Substitutions in a minibinder against a DUF3997 domain-containing protein

The target is a DUF3997 domain-containing protein from Gammaproteobacteria.

Target sequence: MKKVFFSIIIVFLVSCDYGVEWKDRPYEVIWIDTSDNRTLNREVDENTSIGRVEAEVIAVGSNQKYVVVKQKPVGGDSISFFYIEREKDGKYLNADEITQGPFTETRYLVLKSELGLPEFSKEF

Starting binder sequence: NEEREEMERNLERAAKVVKKMSVWELRNYMTLTAHRMKRTESEIKKEEYRRKYELAFEELERRLAQ

All structures here, and the effect of every sequence change, are inferred from computational predictions rather than measured.

Introducing p.Asn28Gln into the starting binder is predicted to lower binding. In the binder's second helix, Asn28 hydrogen bonds to target Asn41. The longer glutamine keeps that bond and also reaches target Thr39, but elsewhere binder Val17 leaves target Ile50 and binder Lys45 loses its salt bridge to target Glu46. Those losses may outweigh the new bond. The starting sequence remains the working design, the best so far and the basis for the next variant.

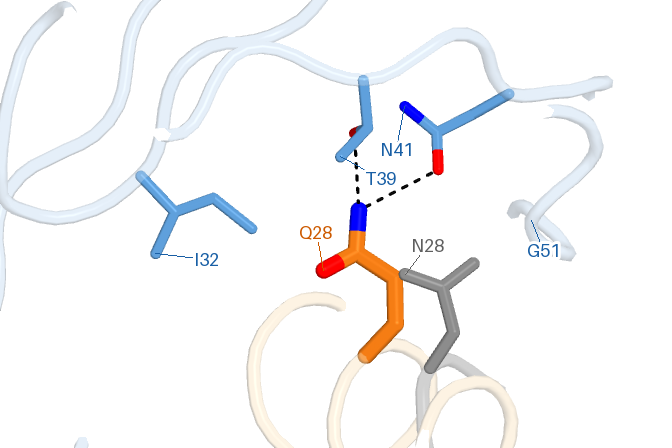
The p.Asn28Gln site, with the old side chain in gray, the new one in orange, and target residues including Thr39 and Asn41 in blue. Dashes in these pictures mark polar contacts in a single prediction; the discussion ignores those that don't recur across predictions.

The substitution p.Leu32Trp, applied to this binder, yields about the same predicted affinity. Leu32, in the second helix, rests against target Ile30 and Ile32. Tryptophan keeps these hydrophobic contacts and extends to target Asn47, Thr48 and Ser49, while binder Arg36 loses its salt bridge to target Glu28. There seems to be room for a large ring but no net benefit, so leucine stays.

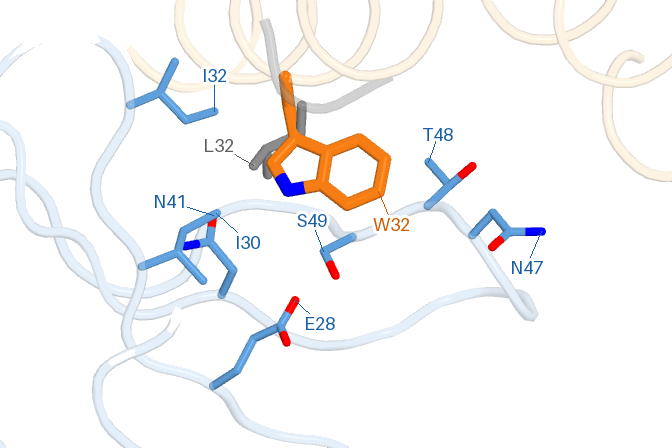
The p.Leu32Trp site with target Ile30, Ile32, Asn47, Thr48 and Ser49.

If the binder undergoes p.Leu32Gln + p.Arg39Phe + p.Lys45His, its complex is expected to form about as readily. Gln32 trades the target isoleucines for a hydrogen bond to the backbone of target Ser49. Phe39 only grazes target Asp17, whereas arginine lay against target Tyr18, and His45 replaces the salt bridge to target Glu46 with packing against Asn47. Gains and losses may cancel, and none of the substitutions is kept.

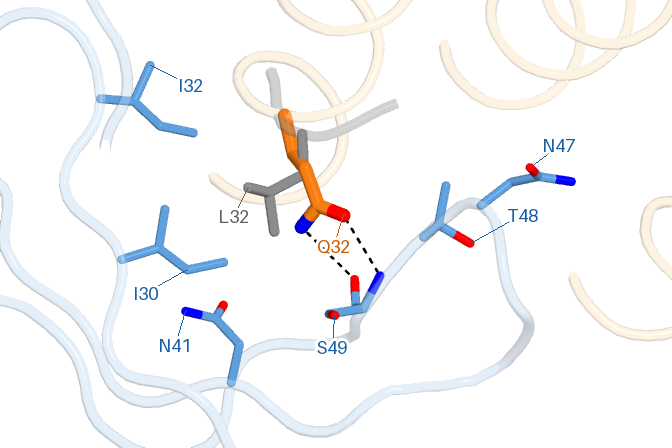
The p.Leu32Gln site with target Ile30, Ile32 and Ser49.

Introducing p.Tyr29Phe is predicted to raise binding. Tyr29, in the second helix, touches target Thr48 and Ile50. Phenylalanine retains only the Thr48 contact, while binder Asn10 now meets target Asp45. The tyrosine hydroxyl has no hydrogen bond to the target, so removing it may spare the cost of burying an unpaired polar group. Phe29 enters the working design.

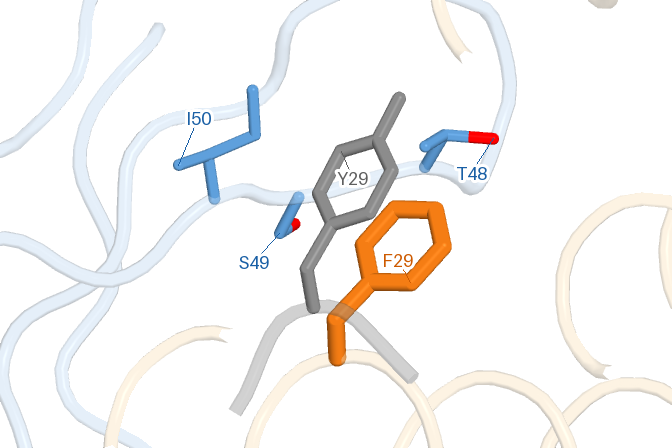
The p.Tyr29Phe site with target Thr48, Ser49 and Ile50.

Applying p.Val17Ser yields a looser binder in the prediction. Val17, in the first helix, sits against target Ile50 and Tyr92. Serine stays on Tyr92 and hydrogen bonds to its backbone, but loses Ile50. A small polar side chain is probably a poor replacement for valine's branched hydrophobic surface, even with an added bond. Valine is retained.

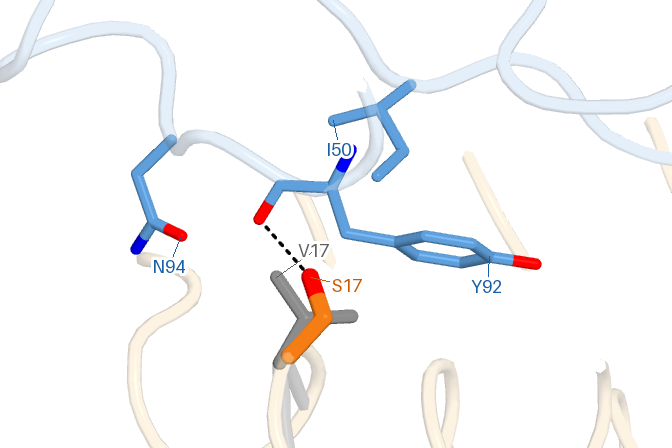
The p.Val17Ser site with target Ile50, Tyr92 and Asn94.

If the binder undergoes p.Leu32Lys, its complex is predicted to form far less readily. Leu32 in the working design contacts target Tyr18, Ile30 and Ile32. Lysine keeps only Ile32 of these and hydrogen bonds to target Asn41 and Ser49, while binder His35 loses target Cys16. Since tryptophan is tolerated here, as is neutral glutamine in a combination, the likely problem is a positive charge beside a hydrophobic patch with no salt bridge to offset it. The variant is dropped.

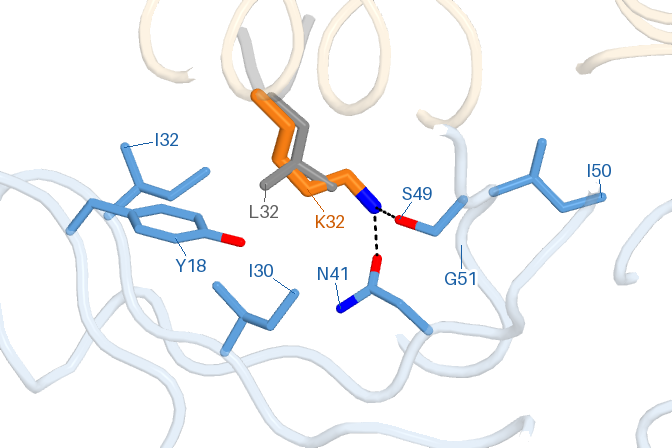
The p.Leu32Lys site with target Tyr18, Ile30, Ile32, Asn41 and Ser49.

Introducing p.Glu48Lys leaves predicted binding essentially intact. Glu48, in the third helix, lies near the similarly charged target Asp45. Lysine removes that pairing but finds no lasting partner, and binder Asn10 and Glu25 lose their packing against target Asp45 and Asn94, respectively. Any relief from repulsion appears too small to matter or is offset, so Glu48 stays.

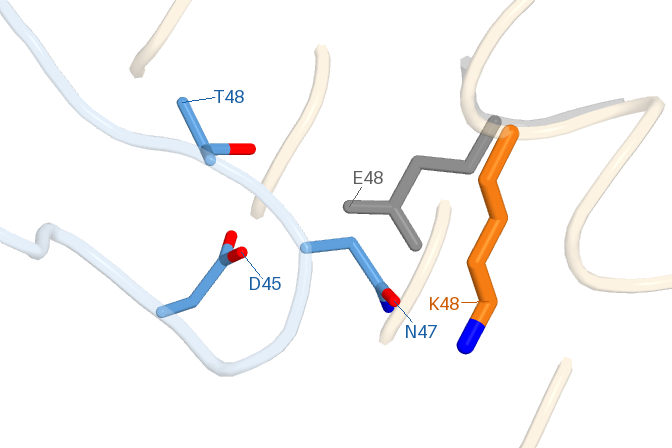
The p.Glu48Lys site with target Asp45, Asn47 and Thr48.

The combination p.Glu25Ala + p.Lys52His + p.Glu54Arg yields a much looser predicted binder. Alanine gives up Glu25's packing against target Asn94 and its hydrogen bond to the Ala95 backbone. In the third helix, His52 merely brushes target Thr48, where lysine made a hydrogen bond along with a salt bridge to target Asp45, and Arg54 loses glutamate's contact with target Phe6. Binder Asn10 and Trp24 also part from target Asp45 and Arg52, respectively. No single substitution can be blamed, and all are discarded.

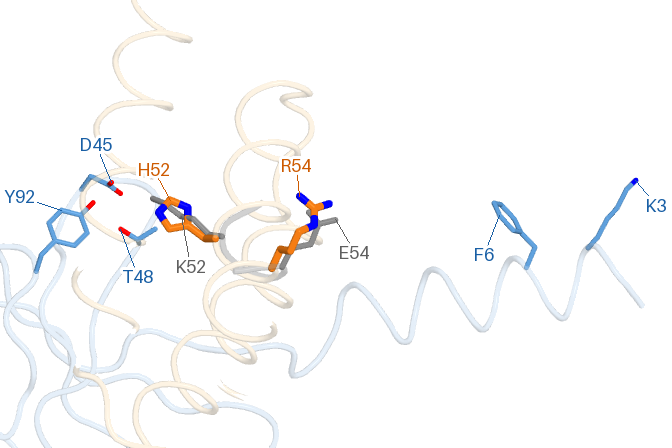
The p.Lys52His and p.Glu54Arg sites with target Phe6, Asp45 and Thr48.

If the binder undergoes p.Arg39Glu, its complex is expected to form less readily. In the working design, Arg39 at the end of the second helix forms a salt bridge with target Asp17, lies against Tyr18 and bonds to its backbone. Glutamate still packs and hydrogen bonds with Tyr18, but the salt bridge is gone. Placing a negative charge near Asp17 is a plausible cause, and arginine stays.

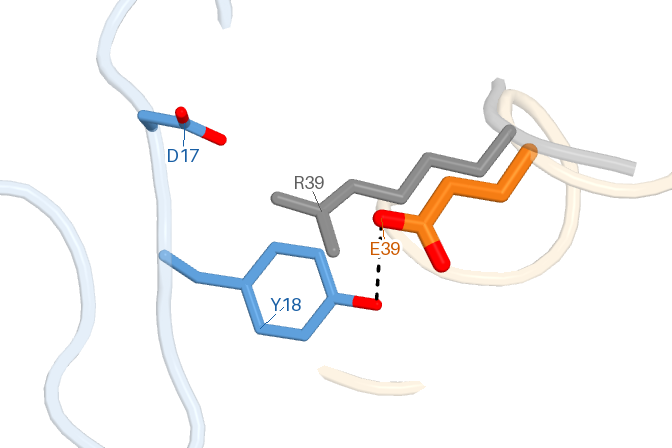
The p.Arg39Glu site with target Asp17 and Tyr18.

Introducing p.Arg50Leu is predicted to leave binding about where it is. Arg50, in the third helix, has no persistent contact with the target. Leucine skims target Lys3, Phe6, Ser7 and Ile10, while binder His35 loses target Cys16. Such glancing contact probably buries too little surface to help, and the substitution is not kept.

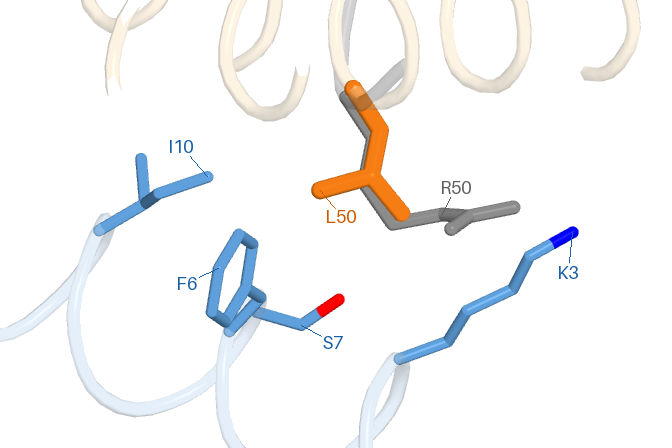
The p.Arg50Leu site with target Lys3, Phe6, Ser7 and Ile10.

Applied together, p.Glu25Ser + p.Phe29Tyr + p.Lys38Pro yield a far looser binder in the prediction. Beforehand, binder Glu25 engages target Asn94 and Ala95, Phe29 meets target Thr48, and Lys38 bonds to the backbone of target Val14. The variant cannot be placed reliably on the target, so its contacts are unknown. Proline may disrupt the second helix, and Tyr29 undoes an earlier gain, but the effects cannot be separated. The working design is unchanged.

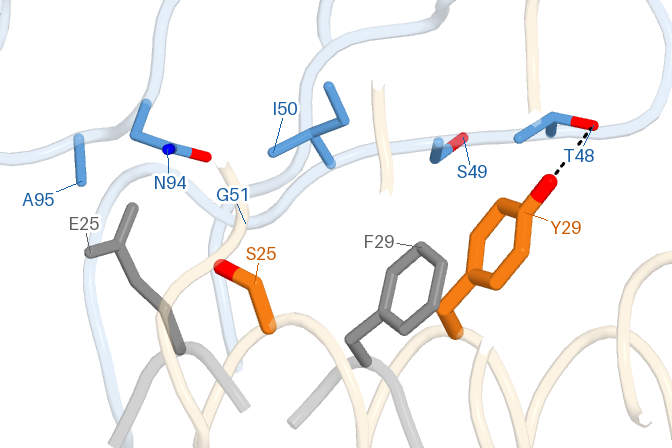
The p.Glu25Ser and p.Phe29Tyr sites with target Thr48, Ile50, Asn94 and Ala95.

If the binder undergoes p.Arg13Met + p.Ala34Leu + p.Lys38Gln, its complex is predicted to form about as readily. Met13 lies against target Tyr92 as arginine does, and position 34 has no stable target contact with either side chain. Gln38 loses the bond to target Val14, while binder Lys20 gains one to the backbone of target Tyr92. The Val14 bond thus seems dispensable in this setting. Nothing is carried forward.

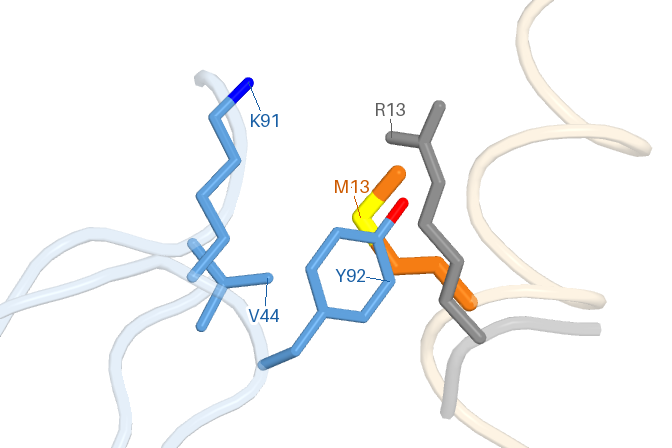
The p.Arg13Met site with target Val44, Lys91 and Tyr92.

Introducing p.Ala14Met is expected to raise binding. Ala14, in the first helix, scarcely reaches target Tyr92, whereas methionine packs against it. A long, flexible, nonpolar side chain suits an aromatic neighbor, and this apparently outweighs binder Val17 losing target Ile50. Met14 joins Phe29 in the working design.

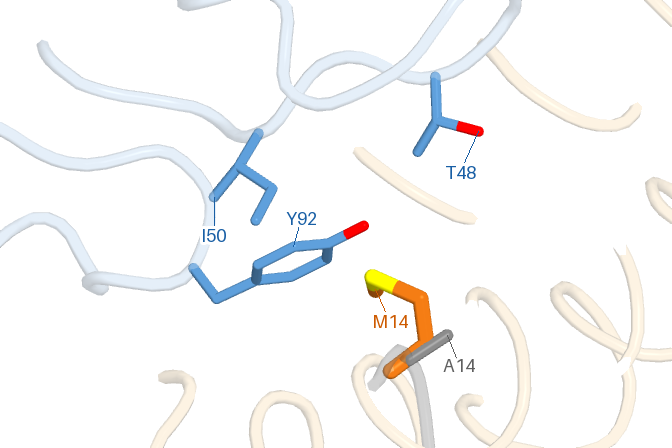
The p.Ala14Met site with target Thr48, Ile50 and Tyr92.

The substitution p.Tyr49Leu yields a tighter predicted binder. Tyr49, in the third helix, both packs and hydrogen bonds with target Asn47, and leucine keeps only the packing. Binder Asn10 also loses target Asp45, and binder Glu25 loses target Asn94. These contacts do not explain the improvement. Leu49 is carried forward.

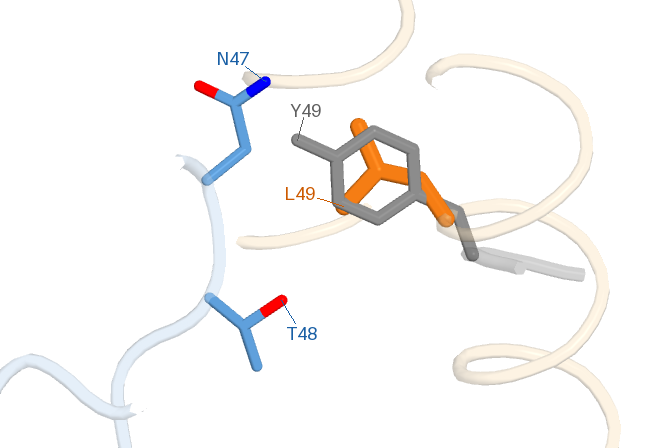
The p.Tyr49Leu site with target Asn47 and Thr48.

If the binder undergoes p.Arg36Ser, its complex is expected to form about as readily. From the second helix, Arg36 packs against target Tyr18 and Asn47, forms a salt bridge with Glu28, and hydrogen bonds to Ser49 and the Asn47 backbone. Serine keeps only the backbone bond. Binder Leu32 and His35 shift from target Tyr18 to target Ser49 and Ile32, respectively, His35 loses its bond to target Asp33, and binder Met14 renews its packing against target Tyr92. This rearrangement may compensate, but with no net gain Arg36 stays.

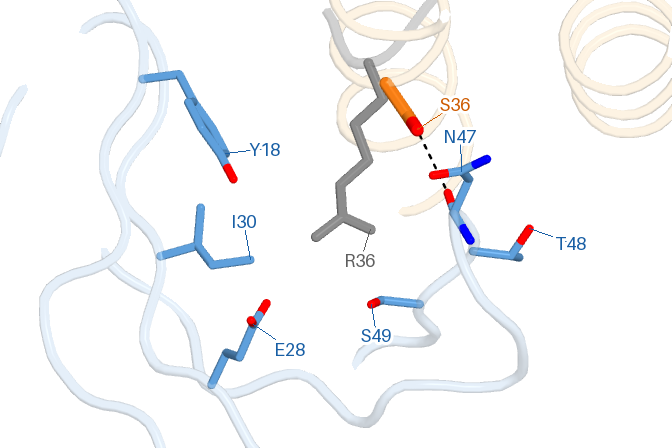
The p.Arg36Ser site with target Tyr18, Glu28, Asn47 and Ser49.

Introducing p.Arg13Lys leaves computed binding about the same. Both side chains lie against target Tyr92, and neighboring binder Met14 again picks up contact with that residue. Together with the earlier methionine at position 13, this suggests that a long side chain serves here whatever group ends it. Arg13 is retained.

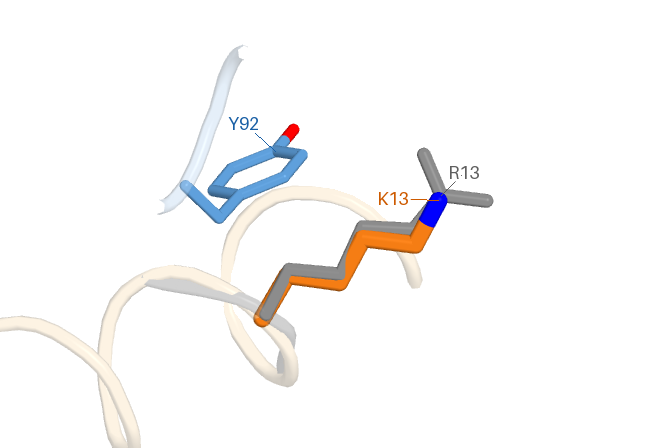
The p.Arg13Lys site with target Tyr92.

Applying p.Asn1Ser + p.Thr40Val + p.Lys52Tyr yields a tighter binder in the prediction. Position 1 makes no lasting target contact before or after. In the loop following the second helix, Val40 settles against target Asn47, which threonine only grazed. Tyr52 keeps lysine's packing against target Thr48 but gives up the hydrogen bond to it and the salt bridge to Asp45. Binder Met14 gains packing with target Tyr92 and the binder's Val17 backbone bonds to target Asn94, while binder Arg36 loses its bond to the target's Asn47 backbone and binder Lys45 its salt bridge to target Glu46. Better packing may outweigh the lost polar contacts, though no substitution is isolated. All three are kept.

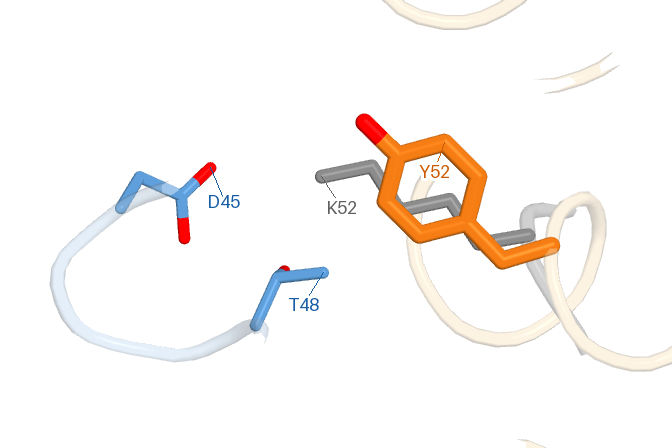
The p.Lys52Tyr site with target Asp45 and Thr48.

This working design is the best overall. It carries p.Asn1Ser + p.Ala14Met + p.Tyr29Phe + p.Thr40Val + p.Tyr49Leu + p.Lys52Tyr, has a confidently modelled interface, and is predicted to bind far better than the starting binder.

Final binder sequence: SEEREEMERNLERMAKVVKKMSVWELRNFMTLTAHRMKRVESEIKKEELRRYYELAFEELERRLAQ

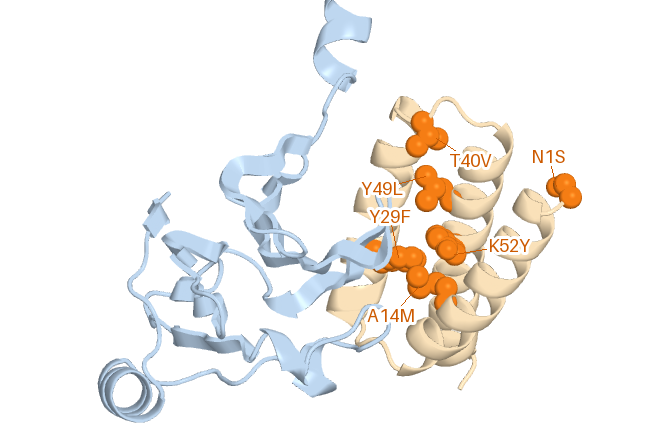
The whole final complex, with the target in pale blue, the binder in pale orange and the side chains that differ from the start as orange spheres.

The predictions favor nonpolar packing around target Tyr92 and along target Asn47 and Thr48. On the binder's first helix, that means methionine at 14 and valine at 17, with latitude among long side chains at 13. Facing Asn47 and Thr48, binder Phe29 and Leu49 each outperform tyrosine, while Val40 and Tyr52 are supported only as part of a combination.

The binder's second helix carries much of the remaining interface. Its Trp24 covers target Gly51 through Glu54 and its Thr31 meets target Ile32, although neither is varied. The predictions favor asparagine over glutamine at 28 opposite target Asn41, an uncharged residue such as leucine at 32 over target Ile30 and Ile32, and arginine over glutamate at 39 beside target Asp17. Keeping binder Glu25 on the backbone of target Ala95 seems prudent, as does avoiding proline in this helix, though both lessons come from combined substitutions.

The clearest things to avoid are lysine at binder position 32, glutamate at 39 and serine at 17. Extra hydrogen bonds alone are a poor guide against this target, since several variants gain them and lose predicted affinity, while others shed them and improve.